# Antibody mutants against PRTRC system protein C

The target is PRTRC system protein C from Acidithiobacillus: MQEAMQMKFMYNGVELPAPEGATPAQVKDDLAAAFYPELNTAEIRGPRIEGNTMVYEFVRAAGTKGKGGH

The starting antibody Fv, numbered sequentially along each chain, is: VH: QVQLVQSGGEVKKPGASVKVSCKASGYTLTRGAVSWVRQAPGQGLEWMGWILLGRSFAKYAQKVQGRVSMTIDTHTSTANMELRSLRSDDTAVYYCAKIVGVEDSSGYYHRQDVWGQGTTVTVSS VL: DVVMTQSPLSLPVTLGQPASISCRSSQSLVDSNGNTSLSWFQQRPGQSPRRLIYKGSNRESGVPDRFSGSGSGTDFTLKISRVEAEDVGVYYCMQSMPFLSTFGGGTKVEIK

Predicted starting complex, target first:
């Protein structure tokens, strides 16, 4: 049996905790609500393929970094 | 107004389990995370873990890994923490906490951490 | 695990005078974007904790501006510019890197 590709989510160089089967949009929304409100406006980039893993990256919108907007 | 209301205090024997509930009022627990923190008598704060709401996905502190389960009942807006195989050094006040959004009187949105009142668990032989 | 060390354990202060609380981590709390994963909490006698400072230096809403956080890397400071009677309590630093948290041992502030 071939297994479906795995997903991995990155923000600020750190791998984010995510339940199996969550979509990139769901992971972004969950973590914005729980830990990182700046993710509400973040872009989802990817996937890039690393072996059997699709890697997604969340990137903050331009111009919000370096301000204490939260 | 948002409050986290915890279940009442409990006295348990070593080897038993305890379940502490944390119910939101004025807010529905559908997004974000609930964190659990405990404080033994005369001691500092100890982080126990968090649960990500809506997905039943949790991370636990190493010290309690294997003995703790954190769950969420979104229908009743109640988070639960169960600690099993209790020992006397589990005697503590247990807190739940969550970051919520609060709109001020001027209409601006602010984040605020909200803490339950604490639940005293006493484990005695 | 990241170890958080606070000093002093007890800090008697005179009303109206400054207070300074130190927190040191066993490893850097700065992420790849330069953000600091350190918070400061206050617990008044008989009360639940509350967060005062997040991301090293940002005050929570409703926290008086006499509270300030500073530091970088592994060394952090919470300052109270003029201590008031309501500031009595225990203060804790906490790290959250990456998603597992650790509290410092606490610093008890009391009026002498």
């Amino acid at each position: 049996m071939q297994e479906a590709m795995q997903m991995k989510f990155m923000y600020n160089g750190v791998e984010l905790p995510a339940p199996e089967g969550a979509t990139p949009a769901q992971v972004k929304d969950d973590l914005a609500a729980a830990f990182y409100p700046e993710l509400n406006t973040a872009e989802i980039r990817g996937p890039r393929i690393e072996g059997n893993t699709m890697v997604y990256e969340f990137v903050r919108a331009a111009g919000t970094k370096g301000k204490g907007g939260h | 107004q948002v409050q986290l209301v915890q279940s009442g205090g409990e006295v348990k024997k070593p080897g038993a389990s305890v379940k502490v509930s944390c119910k939101a009022s004025g807010y529905t627990l559908t997004r974000g995370a609930v964190s659990w923190v405990r404080q033994a008598p005369g001691q500092g704060l100890e982080w126990m873990g968090w649960i990500l709401l809506g997905r039943s996905f949790a991370k636990y502190a190493q010290k309690v890994q294997g003995r703790v389960s954190m769950t969420i009942d979104t229908h009743t807006s109640t988070a639960n923490m169960e600690l099993r195989s209790l020992r006397s050094d589990d005697t503590a006040v247990y807190y739940c906490a969550k970051i919520v959004g609060v709109e001020d009187s001027s209409g601006y949105y602010h984040r605020q951490d909200v803490w339950g009142q604490g639940t005293t668990v006493t484990v005695s032989s | 695990d990241v170890v958080m060390t606070q000093s002093p354990l007890s800090l008697p202060v005179t009303l109206g005078q400054p207070a300074s609380i130190s927190c040191r981590s066993s490893q850097s709390l700065v992420d790849s974007n330069g953000n600091t994963s350190l918070s400061w909490f206050q617990q008044r006698p008989g009360q639940s904790p509350r967060r005062l400072i997040y991301k090293g230096s940002n005050r929570e809403s409703g926290v008086p501006d006499r509270f300030s956080g500073s530091g970088s890397g592994t060394d952090f400071t919470l300052k109270i510019s003029r201590v008031e009677a309501e500031d009595v309590g225990v203060y804790y630093c906490m790290q959250s890197m990456p998603f597992l948290s650790t509290f410092g041992g606490g610093t008890k502030v009391e009026i002498k």

Every structure and binding outcome here comes from prediction, not from measurement.

## Mutant 1

Q: The starting design, our first template, has no reliable placement on the target, so its contacts are unknown. What follows from valine in place of heavy Arg55 and threonine in place of heavy Tyr109?

A: Predicted binding is stronger, and this mutant becomes the template. Heavy Val55, in CDR-H2, rests against target Pro19, Ala22, Gln26 and Val27, and its backbone hydrogen-bonds to target Asp30. Heavy Thr109, in CDR-H3, makes no lasting contact. Compact valine plausibly suits this largely nonpolar patch better than long, charged arginine, though either mutation could contribute.

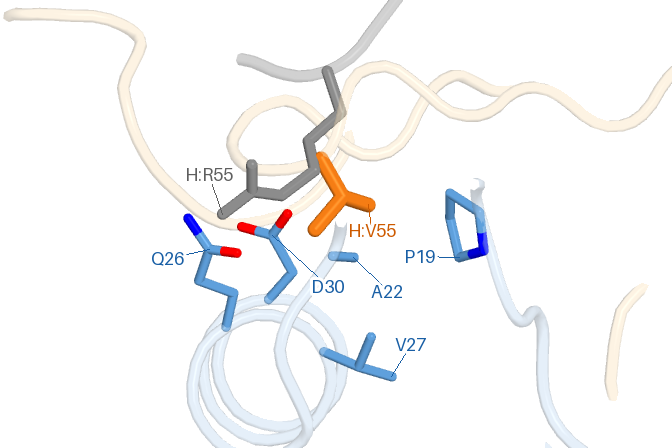
Valine in place of heavy Arg55 near target Pro19, Gln26, Val27 and Asp30, with the old side chain gray, the new one orange and target residues blue. Dashes in these pictures mark polar contacts in a single prediction; only those that persist from model to model count as bonds in the text.

## Mutant 2

Q: Light Ser32 (CDR-L1) grazes target Asn12 and Val14, while light Phe99 (CDR-L3) lies against target Leu16, Pro17 and Phe35. What do glycine in place of Ser32 and asparagine in place of Phe99 do?

A: The mutant scores below the template and cannot be placed reliably. A small polar amide probably covers that hydrophobic surface poorly, and glycine may loosen its loop.

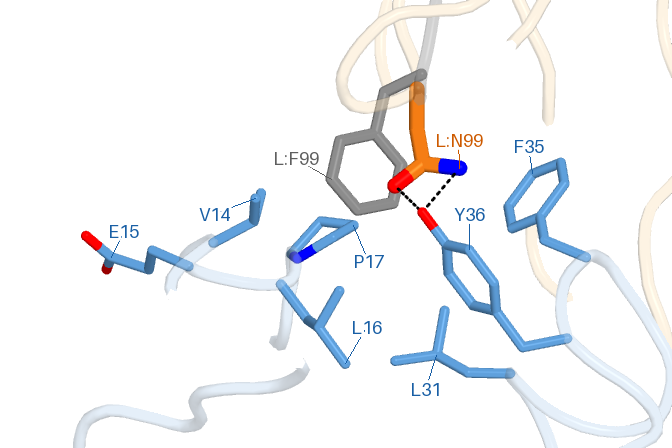
Asparagine in place of light Phe99, with target Leu16, Pro17 and Phe35.

## Mutant 3

Q: Heavy Gly54 and Val55 both hydrogen-bond to target Asp30 through their backbones. How does the design fare with asparagine in place of Gly54 and proline in place of Val55?

A: It is predicted to bind far more weakly, and its position becomes uncertain. Proline has no backbone NH to offer a carboxylate, and asparagine may strain a turn that glycine accommodates.

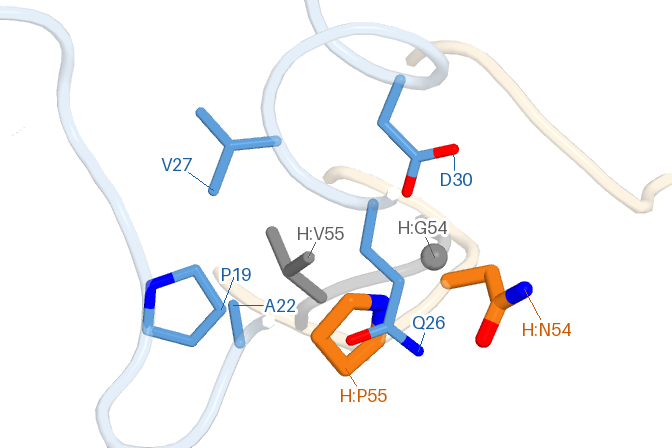
Asparagine in place of heavy Gly54 and proline in place of heavy Val55, with target Gln26, Val27 and Asp30.

## Mutant 4

Q: Heavy Phe57 (CDR-H2) covers target Pro17 and Pro19, and light Pro98 (CDR-L3) brushes target Tyr36. What about tyrosine in place of Phe57 and asparagine in place of Pro98?

A: Predicted binding is about the same, and the template stays. Heavy Tyr57 covers the same prolines, suggesting that either aromatic ring serves. Light Asn98 has no consistent partner, but the contact lost was marginal.

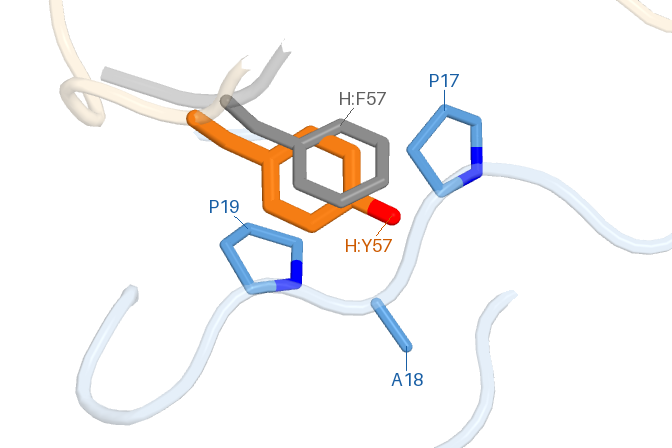
Tyrosine in place of heavy Phe57, with target Pro17, Ala18 and Pro19.

## Mutant 5

Q: Heavy Arg31 (CDR-H1) forms a salt bridge with target Asp29 and leans on target Ala33. Light Asn33 (CDR-L1) hydrogen-bonds to target Tyr11 and Asn12. What happens with proline in place of Arg31 and histidine in place of Asn33?

A: The mutant is expected to be a much weaker binder, with no dependable binding position. Proline cannot pair with the aspartate's charge, and histidine may not reproduce the asparagine's hydrogen bonds.

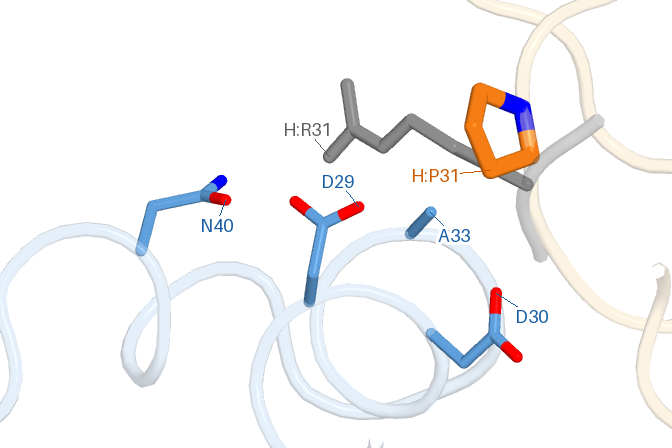
Proline in place of heavy Arg31, overlaid on the template's pose, with target Asp29, Asp30 and Ala33.

## Mutant 6

Q: Heavy Leu52 (CDR-H2) nestles against target Asp30 and Leu31, and light Asn35 (CDR-L1) skims target Gly68. Where do asparagine in place of Leu52 and tyrosine in place of Asn35 leave the design?

A: It scores far below the template, and the arrangement of the complex is unclear. Asparagine is near leucine in size but polar, so lost hydrophobic contact with the target helix is a likely cause. The bulky tyrosine could also interfere.

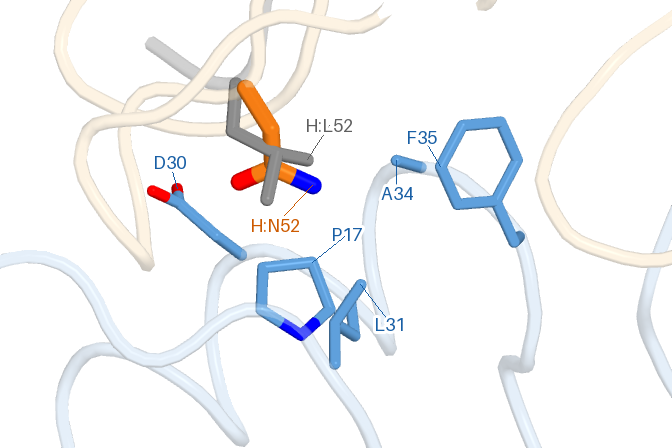
Asparagine in place of heavy Leu52, overlaid on the template's pose, with target Asp30, Leu31 and Phe35.

## Mutant 7

Q: Heavy Leu53 (CDR-H2) just reaches target Asp30, and light Phe99 meets target Leu16, Pro17 and Phe35. What comes of histidine in place of Leu53 and leucine in place of Phe99?

A: Predicted binding is far weaker, without a trustworthy pose. Hydrophobicity alone may not suffice at light 99, where leucine lacks the broad, flat ring. Histidine might instead disturb CDR-H2.

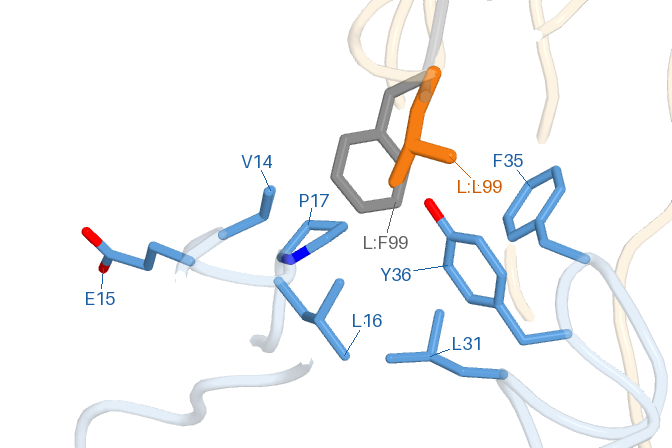
Leucine in place of light Phe99, with target Leu16, Pro17 and Phe35.

## Mutant 8

Q: Heavy Val55 sits against target Pro19, Ala22, Gln26 and Val27, while light Lys55 (CDR-L2) grazes target His70. What is the effect of histidine in place of Val55 and asparagine in place of Lys55?

A: The mutant is predicted to bind more weakly and finds no clear position. Since the lysine touched so little, suspicion falls on histidine, a larger, more polar occupant of valine's site.

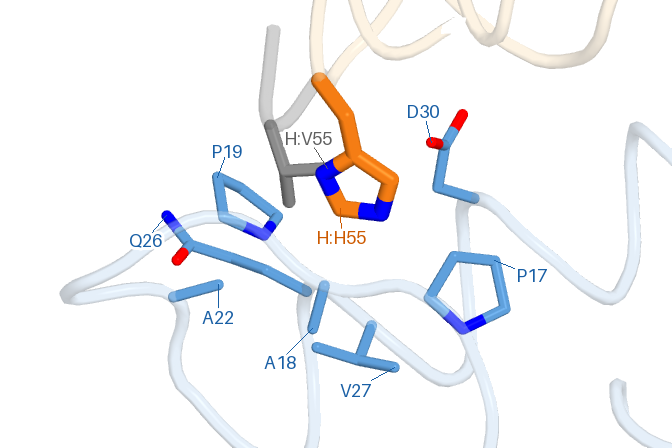
Histidine in place of heavy Val55, with target Pro19, Ala22, Gln26 and Val27.

## Mutant 9

Q: Neither light Ser37 (CDR-L1) nor light Ser96 (CDR-L3) keeps contact with the target. What do tyrosine in place of Ser37 and glutamate in place of Ser96 bring?

A: Predicted binding is far stronger, making this the new template. Light Tyr37 lies against target Tyr36 and hydrogen-bonds to target Tyr11, Asn12 and Glu38, whereas light Glu96 only brushes target Tyr36. Tyrosine's reach and hydroxyl probably matter most, though it is not tested alone.

The binder also shifts. Heavy Ala33 now meets target Phe35, heavy Trp50 meets target Leu16, and the backbone of heavy Leu53 bonds to target Asp30. Heavy Val55 leaves target Pro19 and Ala22, and light Asn33 loses its hydrogen bond to target Asn12.

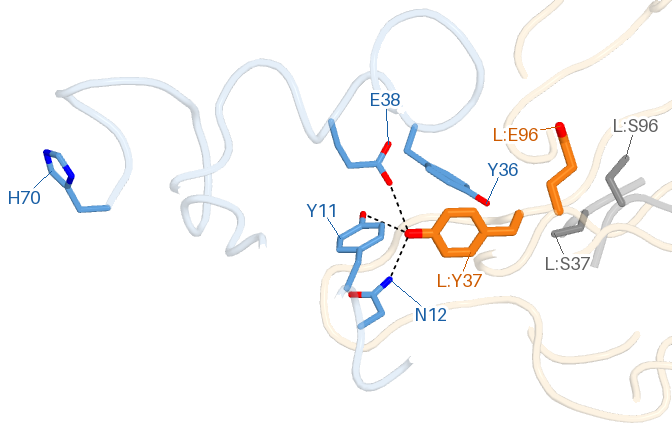
Tyrosine in place of light Ser37 and glutamate in place of light Ser96, with target Tyr11, Asn12, Tyr36 and Glu38.

## Mutant 10

Q: Light Asn33 now touches target Arg60, and light Asn35 touches target Glu38. What results from alanine in place of Asn33 and leucine in place of Asn35?

A: This mutant scores above the template and replaces it. Light Leu35 contacts both target Glu38 and Arg60, while light Ala33 only skims target Arg60 and Lys65. Leucine may cover the nonpolar stems of the charged side chains, with alanine leaving it room.

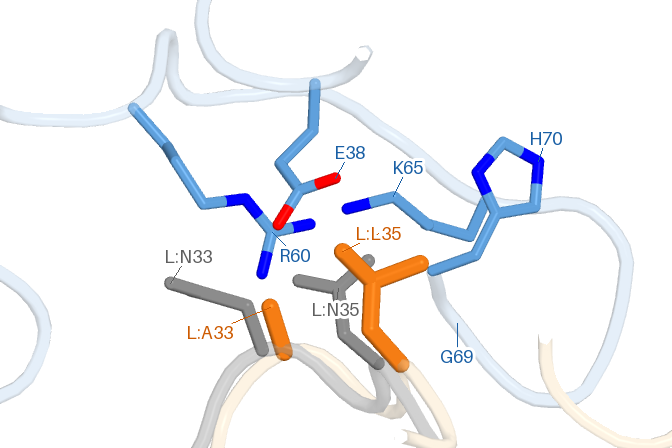
Alanine in place of light Asn33 and leucine in place of light Asn35, with target Glu38, Arg60 and Lys65.

## Mutant 11

Q: The backbone of heavy Gly32 (CDR-H1) bonds to target Asp30, and light Phe99 now sits among target Val14, Glu15, Leu16, Leu31 and Tyr36. What about histidine in place of Gly32 and methionine in place of Phe99?

A: A much weaker binder is expected, and its placement is unresolved. Histidine may crowd the backbone's approach to the aspartate, and flexible methionine may fill the ring's space poorly.

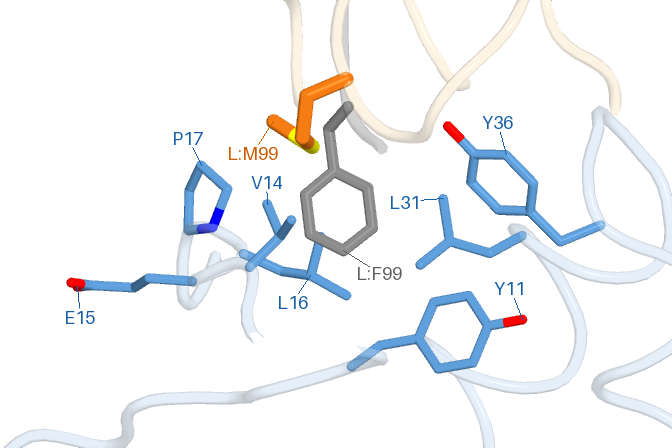
Methionine in place of light Phe99, with target Val14, Leu16, Leu31 and Tyr36.

## Mutant 12

Q: Heavy Gly32 and Val55 both make backbone bonds to target Asp30, and the valine also touches target Gln26 and Val27. How do tyrosine in place of Gly32 and lysine in place of Val55 perform?

A: The mutant falls far below the template in score, with no credible pose. Both mutations echo earlier ones: a ring probably lacks room at heavy 32, and lysine, like the original arginine, seems too long and charged for heavy 55.

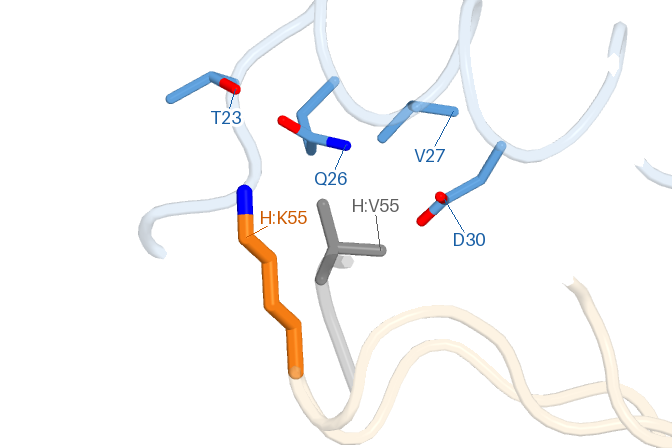
Lysine in place of heavy Val55, overlaid on the template's pose, with target Gln26, Val27 and Asp30.

## Mutant 13

Q: Light Tyr37 hydrogen-bonds to target Tyr11, Asn12 and Glu38, and light Lys55 now forms a salt bridge with that glutamate. What changes with tryptophan in place of Tyr37 and arginine in place of Lys55?

A: Predicted binding is much weaker. Light Arg55 keeps the salt bridge, and light Trp37 touches target Phe35 and Tyr36, but the tyrosine's hydrogen bonds vanish, which is the likelier cause. Heavy Trp50 and Phe57 also lose target Leu16.

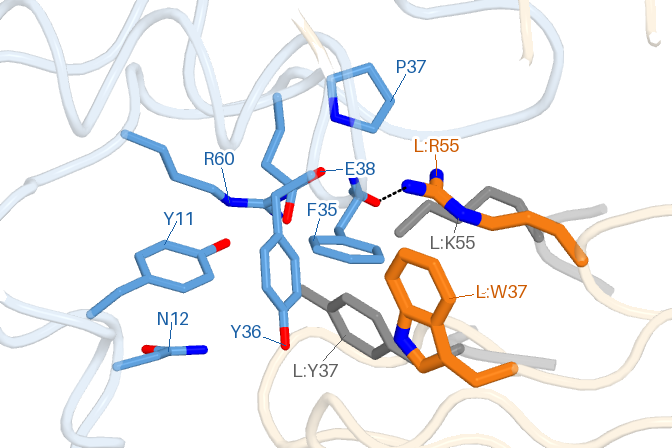
Tryptophan in place of light Tyr37 and arginine in place of light Lys55, with target Tyr11, Asn12, Tyr36 and Glu38.

## Mutant 14

Q: Heavy Arg31 pairs with target Asp29. Light Asp31 (CDR-L1) pairs with target Arg60 and hydrogen-bonds to target Asn12. What follows from tyrosine in place of Arg31 and threonine in place of Asp31?

A: The mutant is predicted to bind far more weakly and cannot be positioned with confidence. Neutral residues cannot form these salt bridges, and either loss, or both, could be responsible.

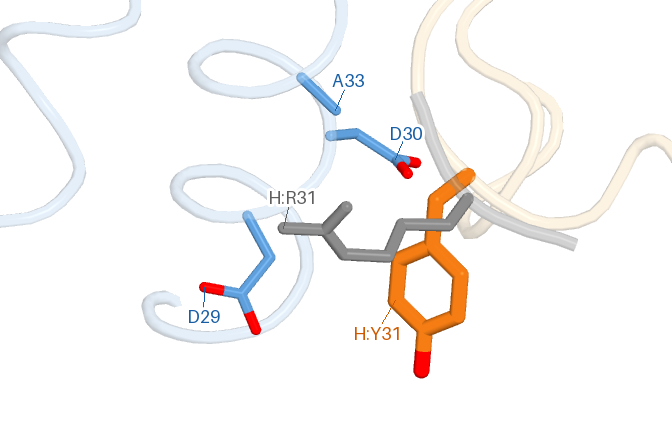
Tyrosine in place of heavy Arg31, with target Asp29, Asp30 and Ala33.

## Mutant 15

Q: Heavy Gly54 bonds to target Asp30 through its backbone, and light Lys55 pairs with target Glu38. What do leucine in place of Gly54 and serine in place of Lys55 do?

A: The design scores far below the template. Heavy Leu54 keeps the backbone bond and adds contact with target Gln26 and Asp30, but light Ser55 has no stable partner. The missing salt bridge may explain the drop, as may a rearrangement that costs heavy Trp50 its contact with target Leu16.

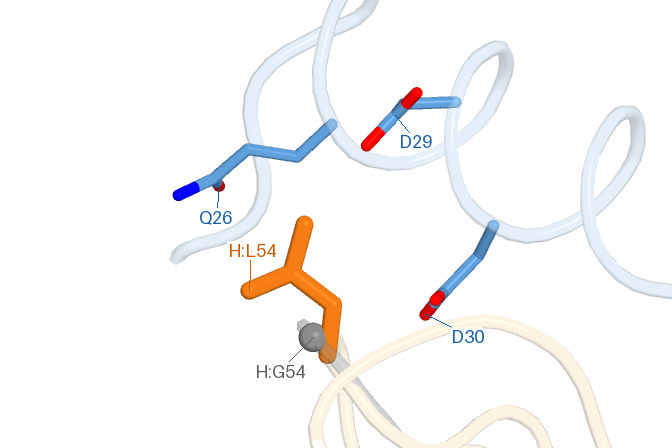
Leucine in place of heavy Gly54, with target Gln26, Asp29 and Asp30.

## Mutant 16

Q: Light Ala33 skims target Arg60 and Lys65, while light Tyr37 contacts target Tyr11, Asn12, Tyr36 and Glu38. What happens with lysine in place of Ala33 and tryptophan in place of Tyr37?

A: It is expected to be a far weaker binder. The pose shifts, leaving light Trp37 without lasting contact and light Lys33 just brushing target Asn12. Heavy Trp50 and Phe57 again lose target Leu16. Both tryptophan mutants point to the value of tyrosine's hydrogen bonds, though here lysine may also be repelled by the target's nearby positive charges.

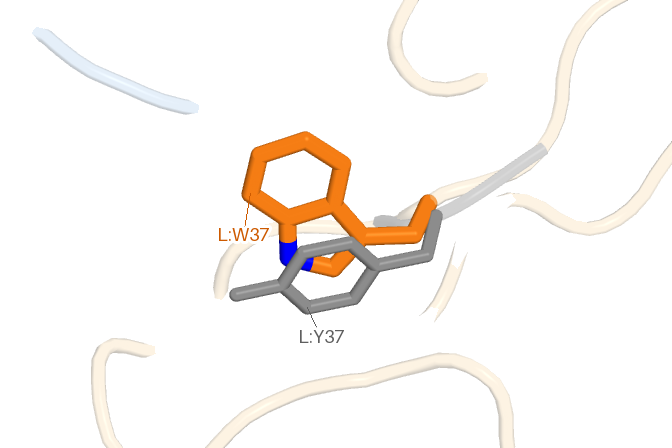
Tryptophan in place of light Tyr37, with the template overlaid on the new pose and no target residue near enough to draw.

## What the predictions favor

The best design is mutant 10: VH: QVQLVQSGGEVKKPGASVKVSCKASGYTLTRGAVSWVRQAPGQGLEWMGWILLGVSFAKYAQKVQGRVSMTIDTHTSTANMELRSLRSDDTAVYYCAKIVGVEDSSGYTHRQDVWGQGTTVTVSS VL: DVVMTQSPLSLPVTLGQPASISCRSSQSLVDSAGLTYLSWFQQRPGQSPRRLIYKGSNRESGVPDRFSGSGSGTDFTLKISRVEAEDVGVYYCMQEMPFLSTFGGGTKVEIK

It carries heavy Val55 and Thr109 with light Ala33, Leu35, Tyr37 and Glu96. Its predicted binding is far stronger than that of the starting design, although the modelled interface is only moderately certain.

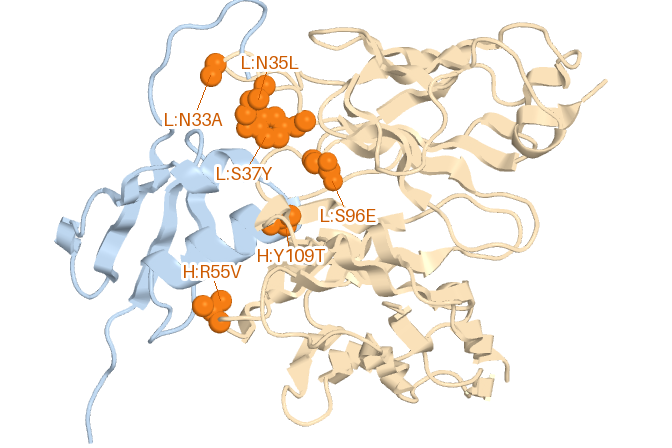
The final complex, with the target pale blue, the binder pale orange and side chains that differ from the start as orange spheres.

Mutations always come in pairs here, so preferences at single positions are inferences. Around target Asp30, the predictions favor close backbone contact, with glycines at heavy 32 and 54, a compact valine at heavy 55 and a hydrophobic leucine at heavy 52. Over the target's strand from Val14 to Ala18 they favor aromatic rings: heavy Trp50, light Phe99, and phenylalanine or tyrosine at heavy 57.

Near target Tyr11, Asn12 and Glu38, they favor tyrosine at light 37, with leucine at light 35 and a small residue at light 33 beside target Arg60. Charges are best kept complementary: heavy Arg31 to target Asp29, light Asp31 to target Arg60, and light Lys55 to target Glu38.

The changes to avoid, on these predictions, are rings at heavy 32, proline or large polar residues at heavy 55, nonaromatic residues at light 99, tryptophan at light 37, and neutral replacements in the salt bridges.